Designing an antibody against a GIY-YIG nuclease family protein

How can an antibody grip a surface where hydrophobic side chains lie among charged ones? Burying the former is favorable, but stripping water from the latter has a cost. That is the problem at this site on a GIY-YIG nuclease family protein from Alphaproteobacteria.

The target sequence: MVRTFHVYILTSVNRNVMYVGVTNNLENRLAEHRSGKGSAFTRRYQVHTLVHAEEYQYIEDAIAREKEIKGWRRSKKDALIEVTNPSWADLFETMVVIDPSLRSG

The starting antibody Fv: VH: EVQLVESGGGLVQPGGSLRLSCAASGFTFSKYAIHWVRQAPGKGLEWVASIHVYVSRISYADSVKGRFTISADTSKNTAYLQMNSLRAEDTAVYYCARASSPSSPDRLGYWGQGTLVTVSS VL: DIQMTQSPSSLSASVGDRVTITCRASQSIIIDLAWYQQKPGKAPKLLIYSFTNLQSGVPSRFSGSRSGTDFTLTISSLQPEDFATYYCQQESLFLAFALTFGQGTKVEIK

Predicted starting complex, target first:
């Protein structure tokens, strides 16, 4: 079985708050955040909108990328999102359309 | 008009090196993922490597990791594939391909005509 | 790596035939899928993306569909220019670490 790791960016609805994370199971992790079982930070600030994700084969590369993105100024994070997701669409909705079994999240 | 032109293919001995170029025109080079895909004679398509400059992302197929290096020079609108420690199984036509859009980086909407690499003694 | 298995590996058909090619993912919870056509000596050409969407300029006789992890390319009435090799390709919803092609299906004149 091939393990896939994701570096992901969540925002609040108004985009004022961002969360950068790493996970080996993106759909479960997103379900946790959206149900209030994620981090204390994402629960407190209602940071649930998936606006960016990157796939990695190796956890070390994912962790290094997460640290890199966390160190960026907000404007550079915005630019990254806008290259691949200019409408700031919730990419979780795309996941659900393509794989309906993800609806339980 | 989007154009991709590969060059640098040729005959090389096992253990040798070659550098392939993909000269691009008709689009903002740094906004799109660029891919190398190869095809051995009579065989199917095999992805080799990808670069997405603006996202700062590079990836390789396991079969070429440690031997091949993908890079780009945005001032020249050109991607490169440096191939070291070449093996007979690297013999193929090498295609350069561009993503259909910045938001669909794995969808290969534009392709060059390919450059042949032959690795034999 | 995720493997894409195409069936059949080759088929013979006559002009006007309905042709169906299947691609199966070996494993994947979240995938998207594209189909490419390649004629001898030419680069591949994108036909269908995201399972069912026709690329601009592709004739309406081409269609794509999905059932679970089985993905199908259909040519409703085969034309002389459709004799080619067809490849499926896994697309990630995100920036993937790898792209994966099926092994190809050659459609030949009967």
């Amino acid at each position: 079985m091939v393990r896939t790791f994701h570096v992901y960016i969540l925002t609040s609805v108004n985009r004022n708050v961002m969360y950068v994370g790493v996970t080996n199971n993106l759909e479960n992790r997103l379900a946790e955040h959206r149900s209030g079982k994620g981090s204390a930070f994402t629960r407190r600030y209602q940071v649930h909108t998936l606006v960016h994700a990157e796939e990695y084969q190796y956890i070390e590369d994912a962790i290094a990328r997460e640290k890199e993105i966390k160190g960026w100024r907000r404007s550079k994070k915005d630019a990254l999102i806008e290259v691949t997701n200019p409408s700031w669409a919730d990419l979780f909705e795309t996941m659900v359309v393509i794989d309906p079994s993800l609806r339980s999240g | 008009e989007v154009q991709l032109v590969e060059s640098g293919g040729g005959l090389v001995q096992p253990g040798g090196s070659l550098r392939l170029s993909c000269a691009a025109s008709g689009f903002t080079f740094s906004k799109y993922a660029i891919h190398w895909v190869r095809q051995a004679p009579g065989k199917g398509l095999e992805w080799v490597a990808s670069i997405h400059v603006y996202v700062s992302r590079i990836s390789y197929a396991d079969s070429v990791k440690g031997r091949f290096t993908i890079s780009a020079d945005t001032s020249k609108n050109t991607a490169y594939l440096q191939m070291n420690s070449l093996r007979a199984e690297d013999t193929a036509v090498y295609y350069c391909a561009r993503a259909s859009s910045p938001s669909s980086p794995d969808r290969l909407g534009y392709w060059g005509q390919g450059t042949l690499v032959t690795v034999s003694s | 790596d995720i493997q894409m298995t195409q069936s059949p590996s080759s088929l013979s058909a006559s002009v006007g035939d309905r042709v169906t090619i299947t691609c199966r993912a070996s494993q994947s919870i979240i995938i998207d899928l594209a189909w490419y056509q390649q004629k001898p000596g030419k680069a591949p050409k994108l036909l269908i993306y995201s399972f069912t969407n026709l690329q601009s300029g592709v004739p309406s006789r081409f269609s794509g569909s999905r059932s679970g992890t089985d993905f199908t390319l259909t040519i409703s009435s085969l034309q002389p220019e459709d004799f080619a090799t067809y490849y499926c390709q896994q697309e990630s919803l995100f920036l993937a670490f790898a792209l994966t092609f099926g092994q190809g299906t050659k459609v030949e004149i009967k």

All structures and binding effects here are computed, so treat them as plausible estimates rather than measurements. HC and LC mark the antibody's heavy and light chains, each numbered sequentially, and residues without a chain label are the target's. Each design modifies the parent sequence, meaning the best one so far.

1. Q: HC Tyr54 rests against the target's Val83. What follows from changing HC tyrosine 54 to aspartate? A: The substitution is expected to help, and it enters the parent sequence. Aspartate still meets Val83, while HC Arg57 leaves Tyr56. The ring seems dispensable, but these contacts do not explain the gain.

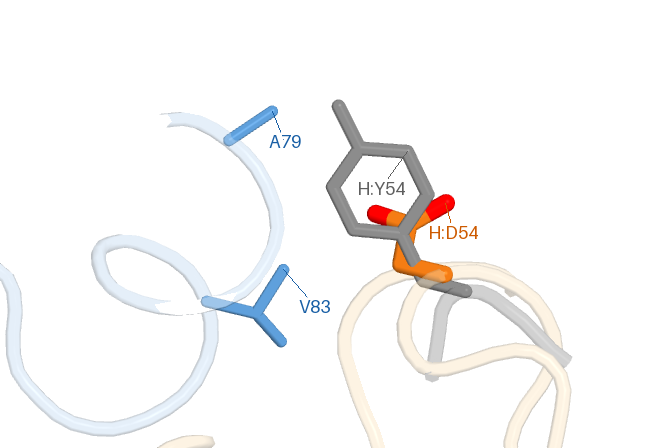
HC tyrosine 54 (gray) to aspartate (orange), with target Ala79 and Val83 in blue. These views use one predicted model apiece and draw its polar contacts as dashes; the text counts only contacts that most of the models share.

2. Q: What about HC aspartate 54 to leucine, HC serine 56 to aspartate, HC arginine 57 to methionine and HC serine 104 to lysine? The old aspartate touches Val83, the arginine hydrogen-bonds to Glu55's backbone, and neither serine has a steady partner. A: Predicted binding is about the same, so the parent sequence stays. HC Leu54 keeps Val83, HC Met57 lies against Tyr56 and Arg65, and HC Asp56 pairs with Lys76 but nears Glu68. Attraction and repulsion may cancel.

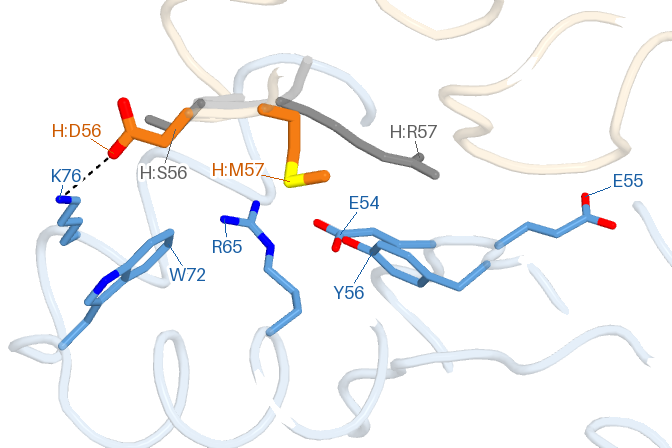
HC arginine 57 to methionine and HC serine 56 to aspartate, with Glu55, Tyr56, Arg65 and Lys76.

3. Q: Suppose we change HC aspartate 54 to serine, HC serine 104 to asparagine, LC isoleucine 31 to arginine and LC alanine 96 to proline? The aspartate touches Val83, HC Ser104 is unengaged, the isoleucine grazes Ile98, and the alanine grazes Glu55. A: This design is predicted to boost binding and becomes the parent sequence. LC Arg31 forms a salt bridge with Glu55, as does HC Arg57 with Glu54. New hydrogen bonds join HC Ser103 to Thr84's backbone and LC Leu95 to Ala53's. Complementing the acidic strand probably helps, though no substitution is isolated here.

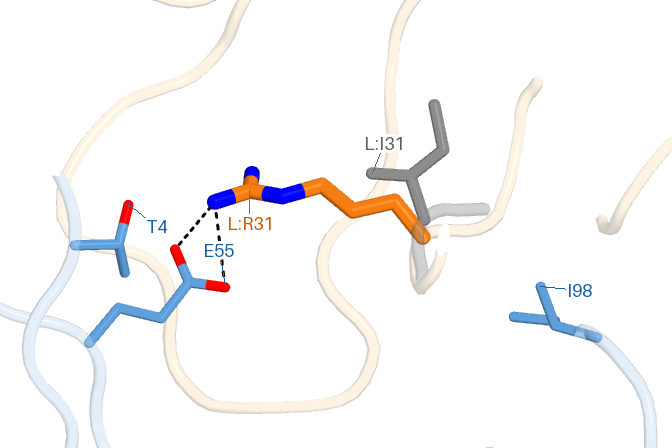
LC isoleucine 31 to arginine, with Thr4, Glu55 and Ile98.

4. Q: How do HC serine 54 to valine, HC valine 55 to proline, LC leucine 93 to valine and LC leucine 95 to glycine fare? Both HC residues touch Val83, with HC Val55 also meeting Arg65 and Leu80. LC Leu93 covers Thr94, Met95 and Ile98, while LC Leu95 pairs backbones with Ala53 and Glu55. A: They are expected to hurt greatly. No reliable bound arrangement emerges, so contacts cannot assign blame.

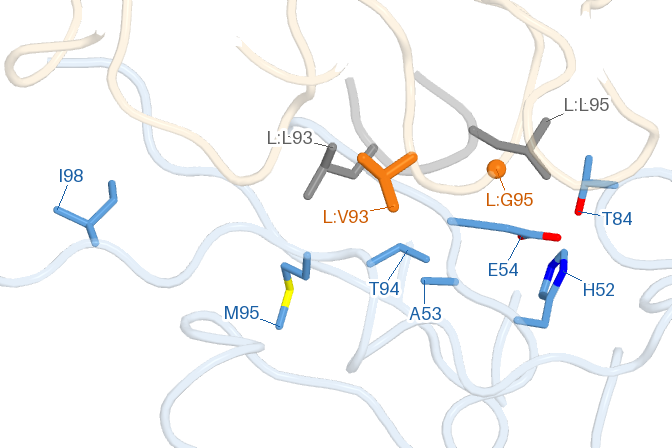
LC leucine 95 to glycine and LC leucine 93 to valine, with Ala53, Glu54, Met95 and Ile98.

5. Q: And HC histidine 52 to threonine, HC proline 102 to leucine, LC arginine 31 to tyrosine and LC phenylalanine 97 to asparagine? The HC residues skim Val83 and Thr84, the arginine pairs with Glu55, and the phenylalanine covers Thr4 and Glu55 through Gln57. A: The set is predicted to diminish binding sharply. The antibody's placement becomes uncertain, though removing a charge pair and a well-packed ring is a plausible cause.

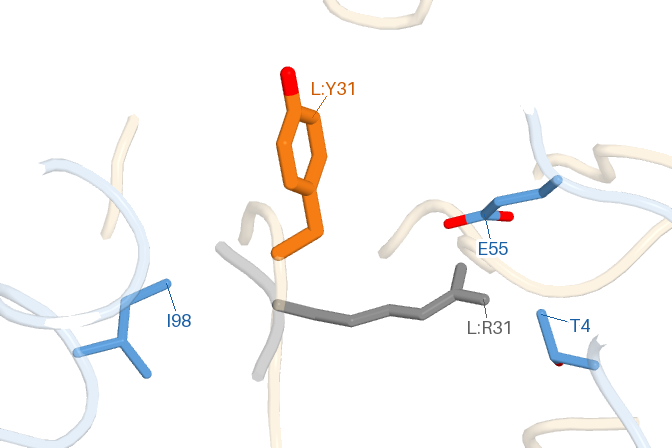
LC arginine 31 to tyrosine, overlaid on the parent's pose beside Thr4, Glu55 and Ile98.

6. Q: What do larger side chains do, with HC serine 103 to histidine, LC phenylalanine 94 to tryptophan and LC leucine 95 to tryptophan? The serine bonds to Thr84, the phenylalanine nestles among Leu26, Leu50, Ala53, Leu91 and Met95, and the leucine leans on Glu54 and Thr84. A: Together they are expected to hurt badly. HC His103 bonds to Val83's backbone, LC Trp94 gains Glu55 but loses Leu91, and LC Trp95 retains the backbone pairing. Contacts remain plentiful, so perhaps the extra bulk fits poorly.

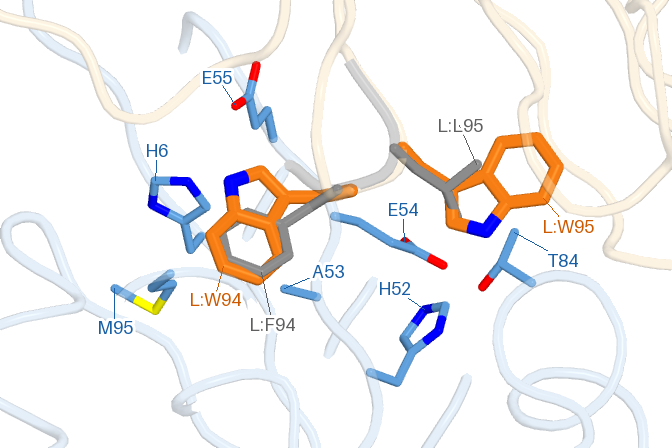
LC phenylalanine 94 and LC leucine 95 to tryptophan, with Ala53, Glu55, Thr84 and Met95.

7. Q: LC Arg31 pairs with Glu55. What does LC arginine 31 to tyrosine do alone? A: It is predicted to diminish binding. Tyrosine only brushes Met95 and Ile98, and neighboring LC Ile30 loses Met95 and Asp99. The salt bridge may therefore steady this loop as well as supply attraction.

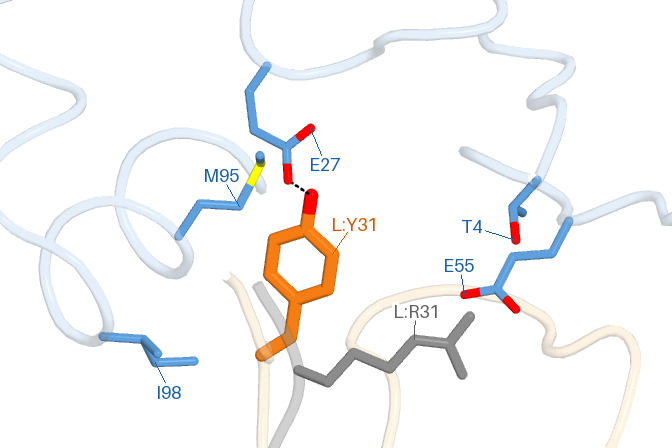
LC arginine 31 to tyrosine, with Glu55, Met95 and Ile98.

8. Q: LC Leu95 bonds through its backbone to Ala53 and Glu55 and rests on Glu54 and Thr84. What about LC leucine 95 to glycine alone? A: This is expected to hurt severely. Glycine holds no lasting contact, and the antibody shifts. Although glycine could form the same backbone bonds, its flexibility and missing side chain probably leave them unsupported.

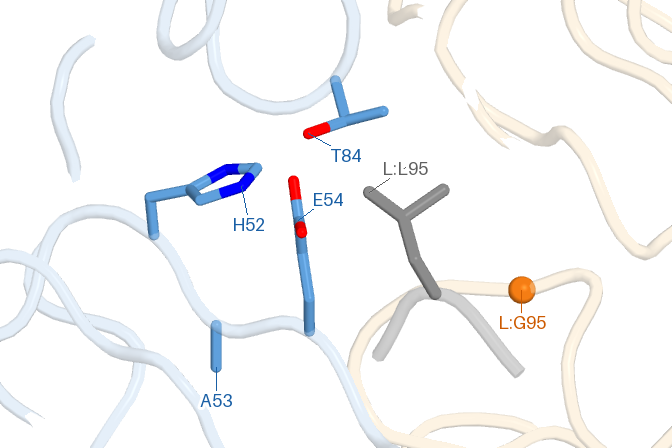
LC leucine 95 to glycine, with His52, Ala53, Glu54 and Thr84.

9. Q: HC Lys31 just reaches Val83. What comes of HC lysine 31 to methionine? A: Predicted binding hardly moves, and the substitution is not kept. Methionine settles against Val83, but that extra packing apparently adds little.

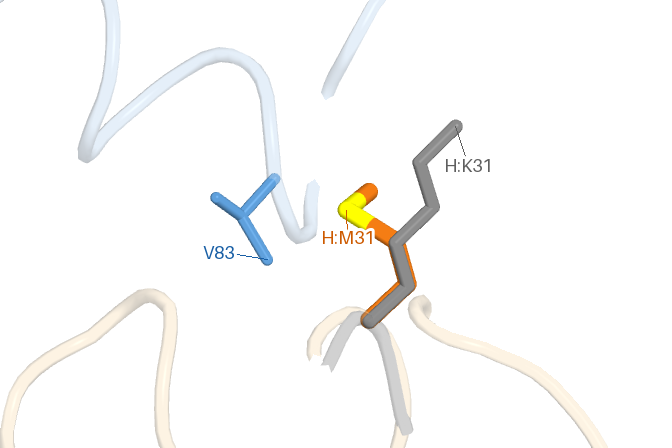
HC lysine 31 to methionine, beside Val83.

10. Q: What if we combine HC valine 55 to aspartate, HC proline 102 to tyrosine and LC phenylalanine 97 to methionine? The valine meets Arg65, Leu80 and Val83, the proline skims Val83 and Thr84, and the phenylalanine spans Thr4 and Glu55 through Gln57. A: The combination is predicted to diminish binding greatly. HC Asp55 scarcely reaches Leu80, HC Tyr102 finds Pro86, and LC Met97 retains only Glu55. A charge facing hydrophobic helix residues and reduced strand coverage could both contribute.

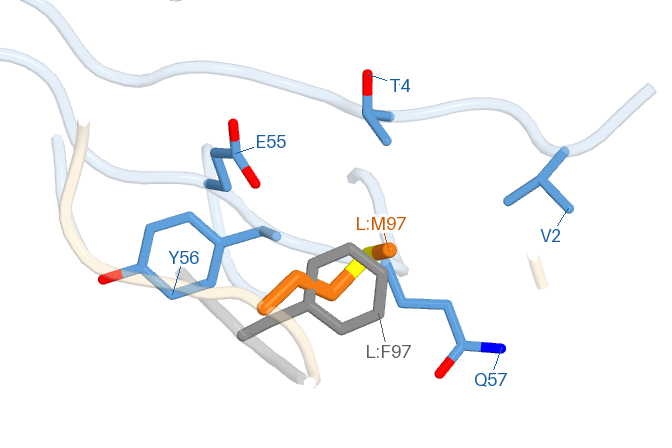
LC phenylalanine 97 to methionine, with Thr4, Glu55, Tyr56 and Gln57.

11. Q: How about HC serine 54 to leucine, LC arginine 31 to isoleucine, LC serine 92 to glycine and LC alanine 98 to glutamate? HC Ser54 touches Val83, LC Arg31 and LC Ser92 bond to Glu55, and the alanine has no steady partner. A: These are expected to hurt substantially. HC Leu54 keeps Val83, but neither LC Ile31 nor LC Gly92 engages Glu55, probably leaving its charge poorly satisfied.

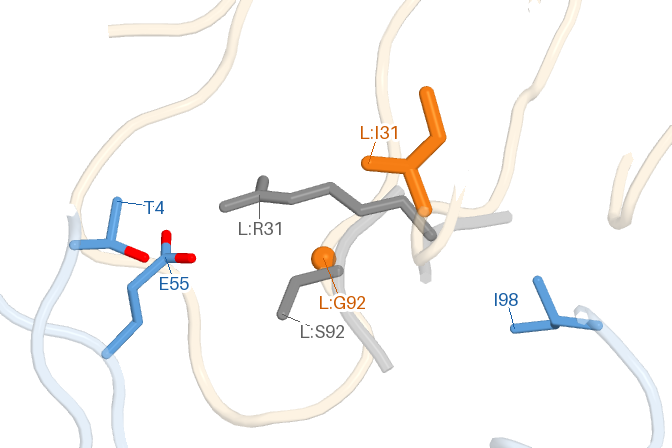
LC arginine 31 to isoleucine and LC serine 92 to glycine, with Thr4, Glu55 and Ile98.

12. Q: What follows from HC valine 55 to phenylalanine, HC serine 103 to threonine and LC leucine 95 to threonine? The valine contacts Arg65, Leu80 and Val83, the serine bonds to Thr84, and the leucine pairs with the strand. A: This design is predicted to diminish binding steeply. HC Phe55 preserves valine's contacts, whereas both threonines lose their predecessors' hydrogen bonds, making them the likelier culprits.

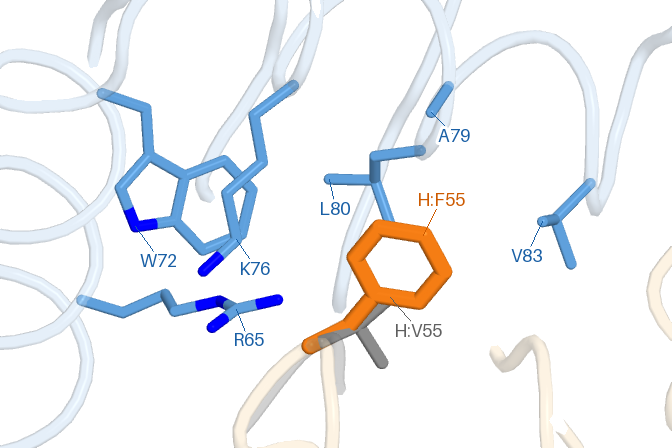
HC valine 55 to phenylalanine, with the parent overlaid on the new pose near Arg65, Leu80 and Val83.

13. Q: And HC serine 54 to aspartate, LC aspartate 32 to asparagine and LC asparagine 53 to serine? The old residues respectively touch Val83, graze Ile98 and lack a steady partner. A: They are expected to make little difference, and the parent sequence stands. Contacts are unchanged, suggesting that these positions tolerate small polar replacements.

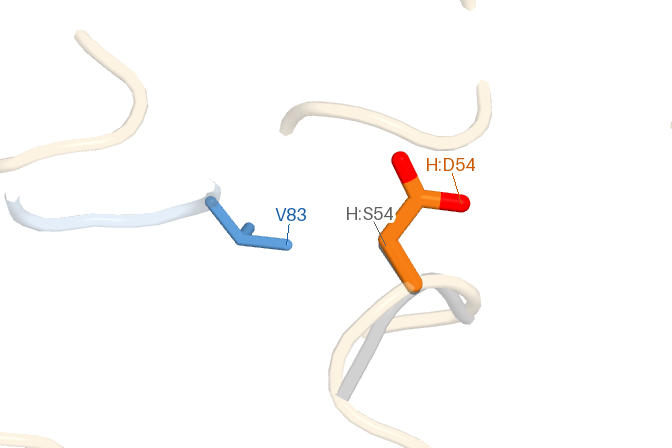
HC serine 54 to aspartate, beside Val83.

14. Q: Suppose we change LC isoleucine 29 to valine, LC aspartate 32 to lysine and LC leucine 95 to isoleucine? The first two brush Ile98, while the leucine holds Ala53 through Glu55 and Thr84. A: The trio is predicted to boost binding and is carried forward. LC Ile95 preserves leucine's contacts, LC Lys32 lies against Ile98, and LC Phe94 gains His6, although HC Arg57 loses its bonds to Glu54 and Tyr56. Improved packing may outweigh that loss, but the credit cannot be divided.

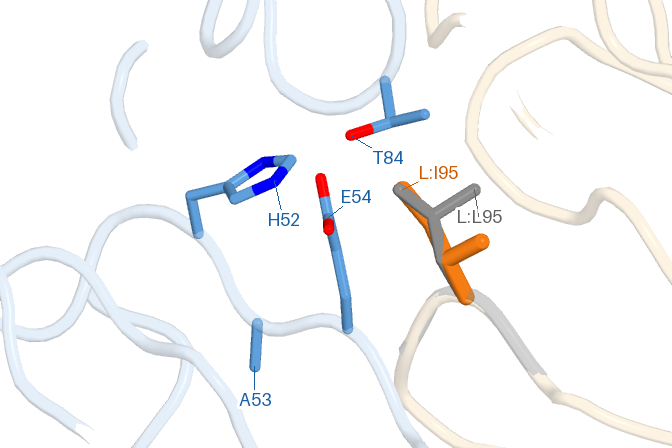
LC leucine 95 to isoleucine, with His52, Ala53, Glu54 and Thr84.

15. Q: HC Pro102 lightly touches Val83 and Thr84. What does HC proline 102 to arginine do? A: It is expected to hurt. Arginine hydrogen-bonds to the backbones of Glu82 and Val83, yet LC Ile30 loses Ile98. Proline's rigidity may matter more than added bonds, consistent with the designs carrying leucine or tyrosine here.

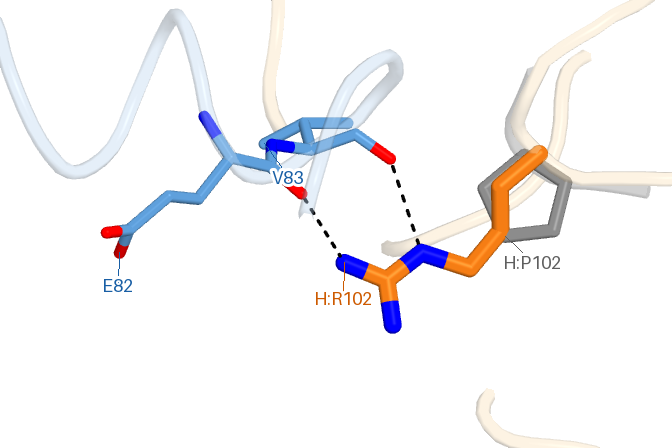
HC proline 102 to arginine, with Glu82 and Val83.

Design 14 is the best overall, and it is predicted to bind far better than the start. It carries HC Ser54 and HC Asn104, along with LC Val29, LC Arg31, LC Lys32, LC Ile95 and LC Pro96.

Its sequence: VH: EVQLVESGGGLVQPGGSLRLSCAASGFTFSKYAIHWVRQAPGKGLEWVASIHVSVSRISYADSVKGRFTISADTSKNTAYLQMNSLRAEDTAVYYCARASSPSNPDRLGYWGQGTLVTVSS VL: DIQMTQSPSSLSASVGDRVTITCRASQSVIRKLAWYQQKPGKAPKLLIYSFTNLQSGVPSRFSGSRSGTDFTLTISSLQPEDFATYYCQQESLFIPFALTFGQGTKVEIK

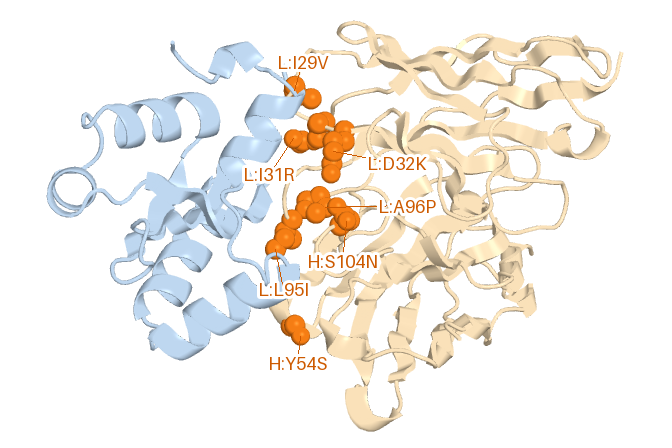
The final complex, with the target pale blue, the antibody pale orange and side chains that differ from the start as orange spheres.

So what does this target want? The predictions favor leucine or isoleucine at LC 95, supporting backbone pairing with Ala53 and Glu55, and arginine at LC 31, joining LC Ser92 around Glu55. Single substitutions support the importance of LC 95 and LC 31, and also favor proline over arginine at HC 102.

Less directly, the predictions favor phenylalanines at LC 94 and LC 97, hydrophobic cover for Met95 and Ile98 from LC Ile30 and LC Leu93, and compact residues along the helix from Leu80 to Thr84: HC Val55, HC Ser103, and serine or aspartate at HC 54. They argue against glycine at LC 95 and an uncharged LC 31. More tentatively, they also disfavor threonine at LC 95, tryptophans at LC 94 and LC 95, and an acidic HC 55.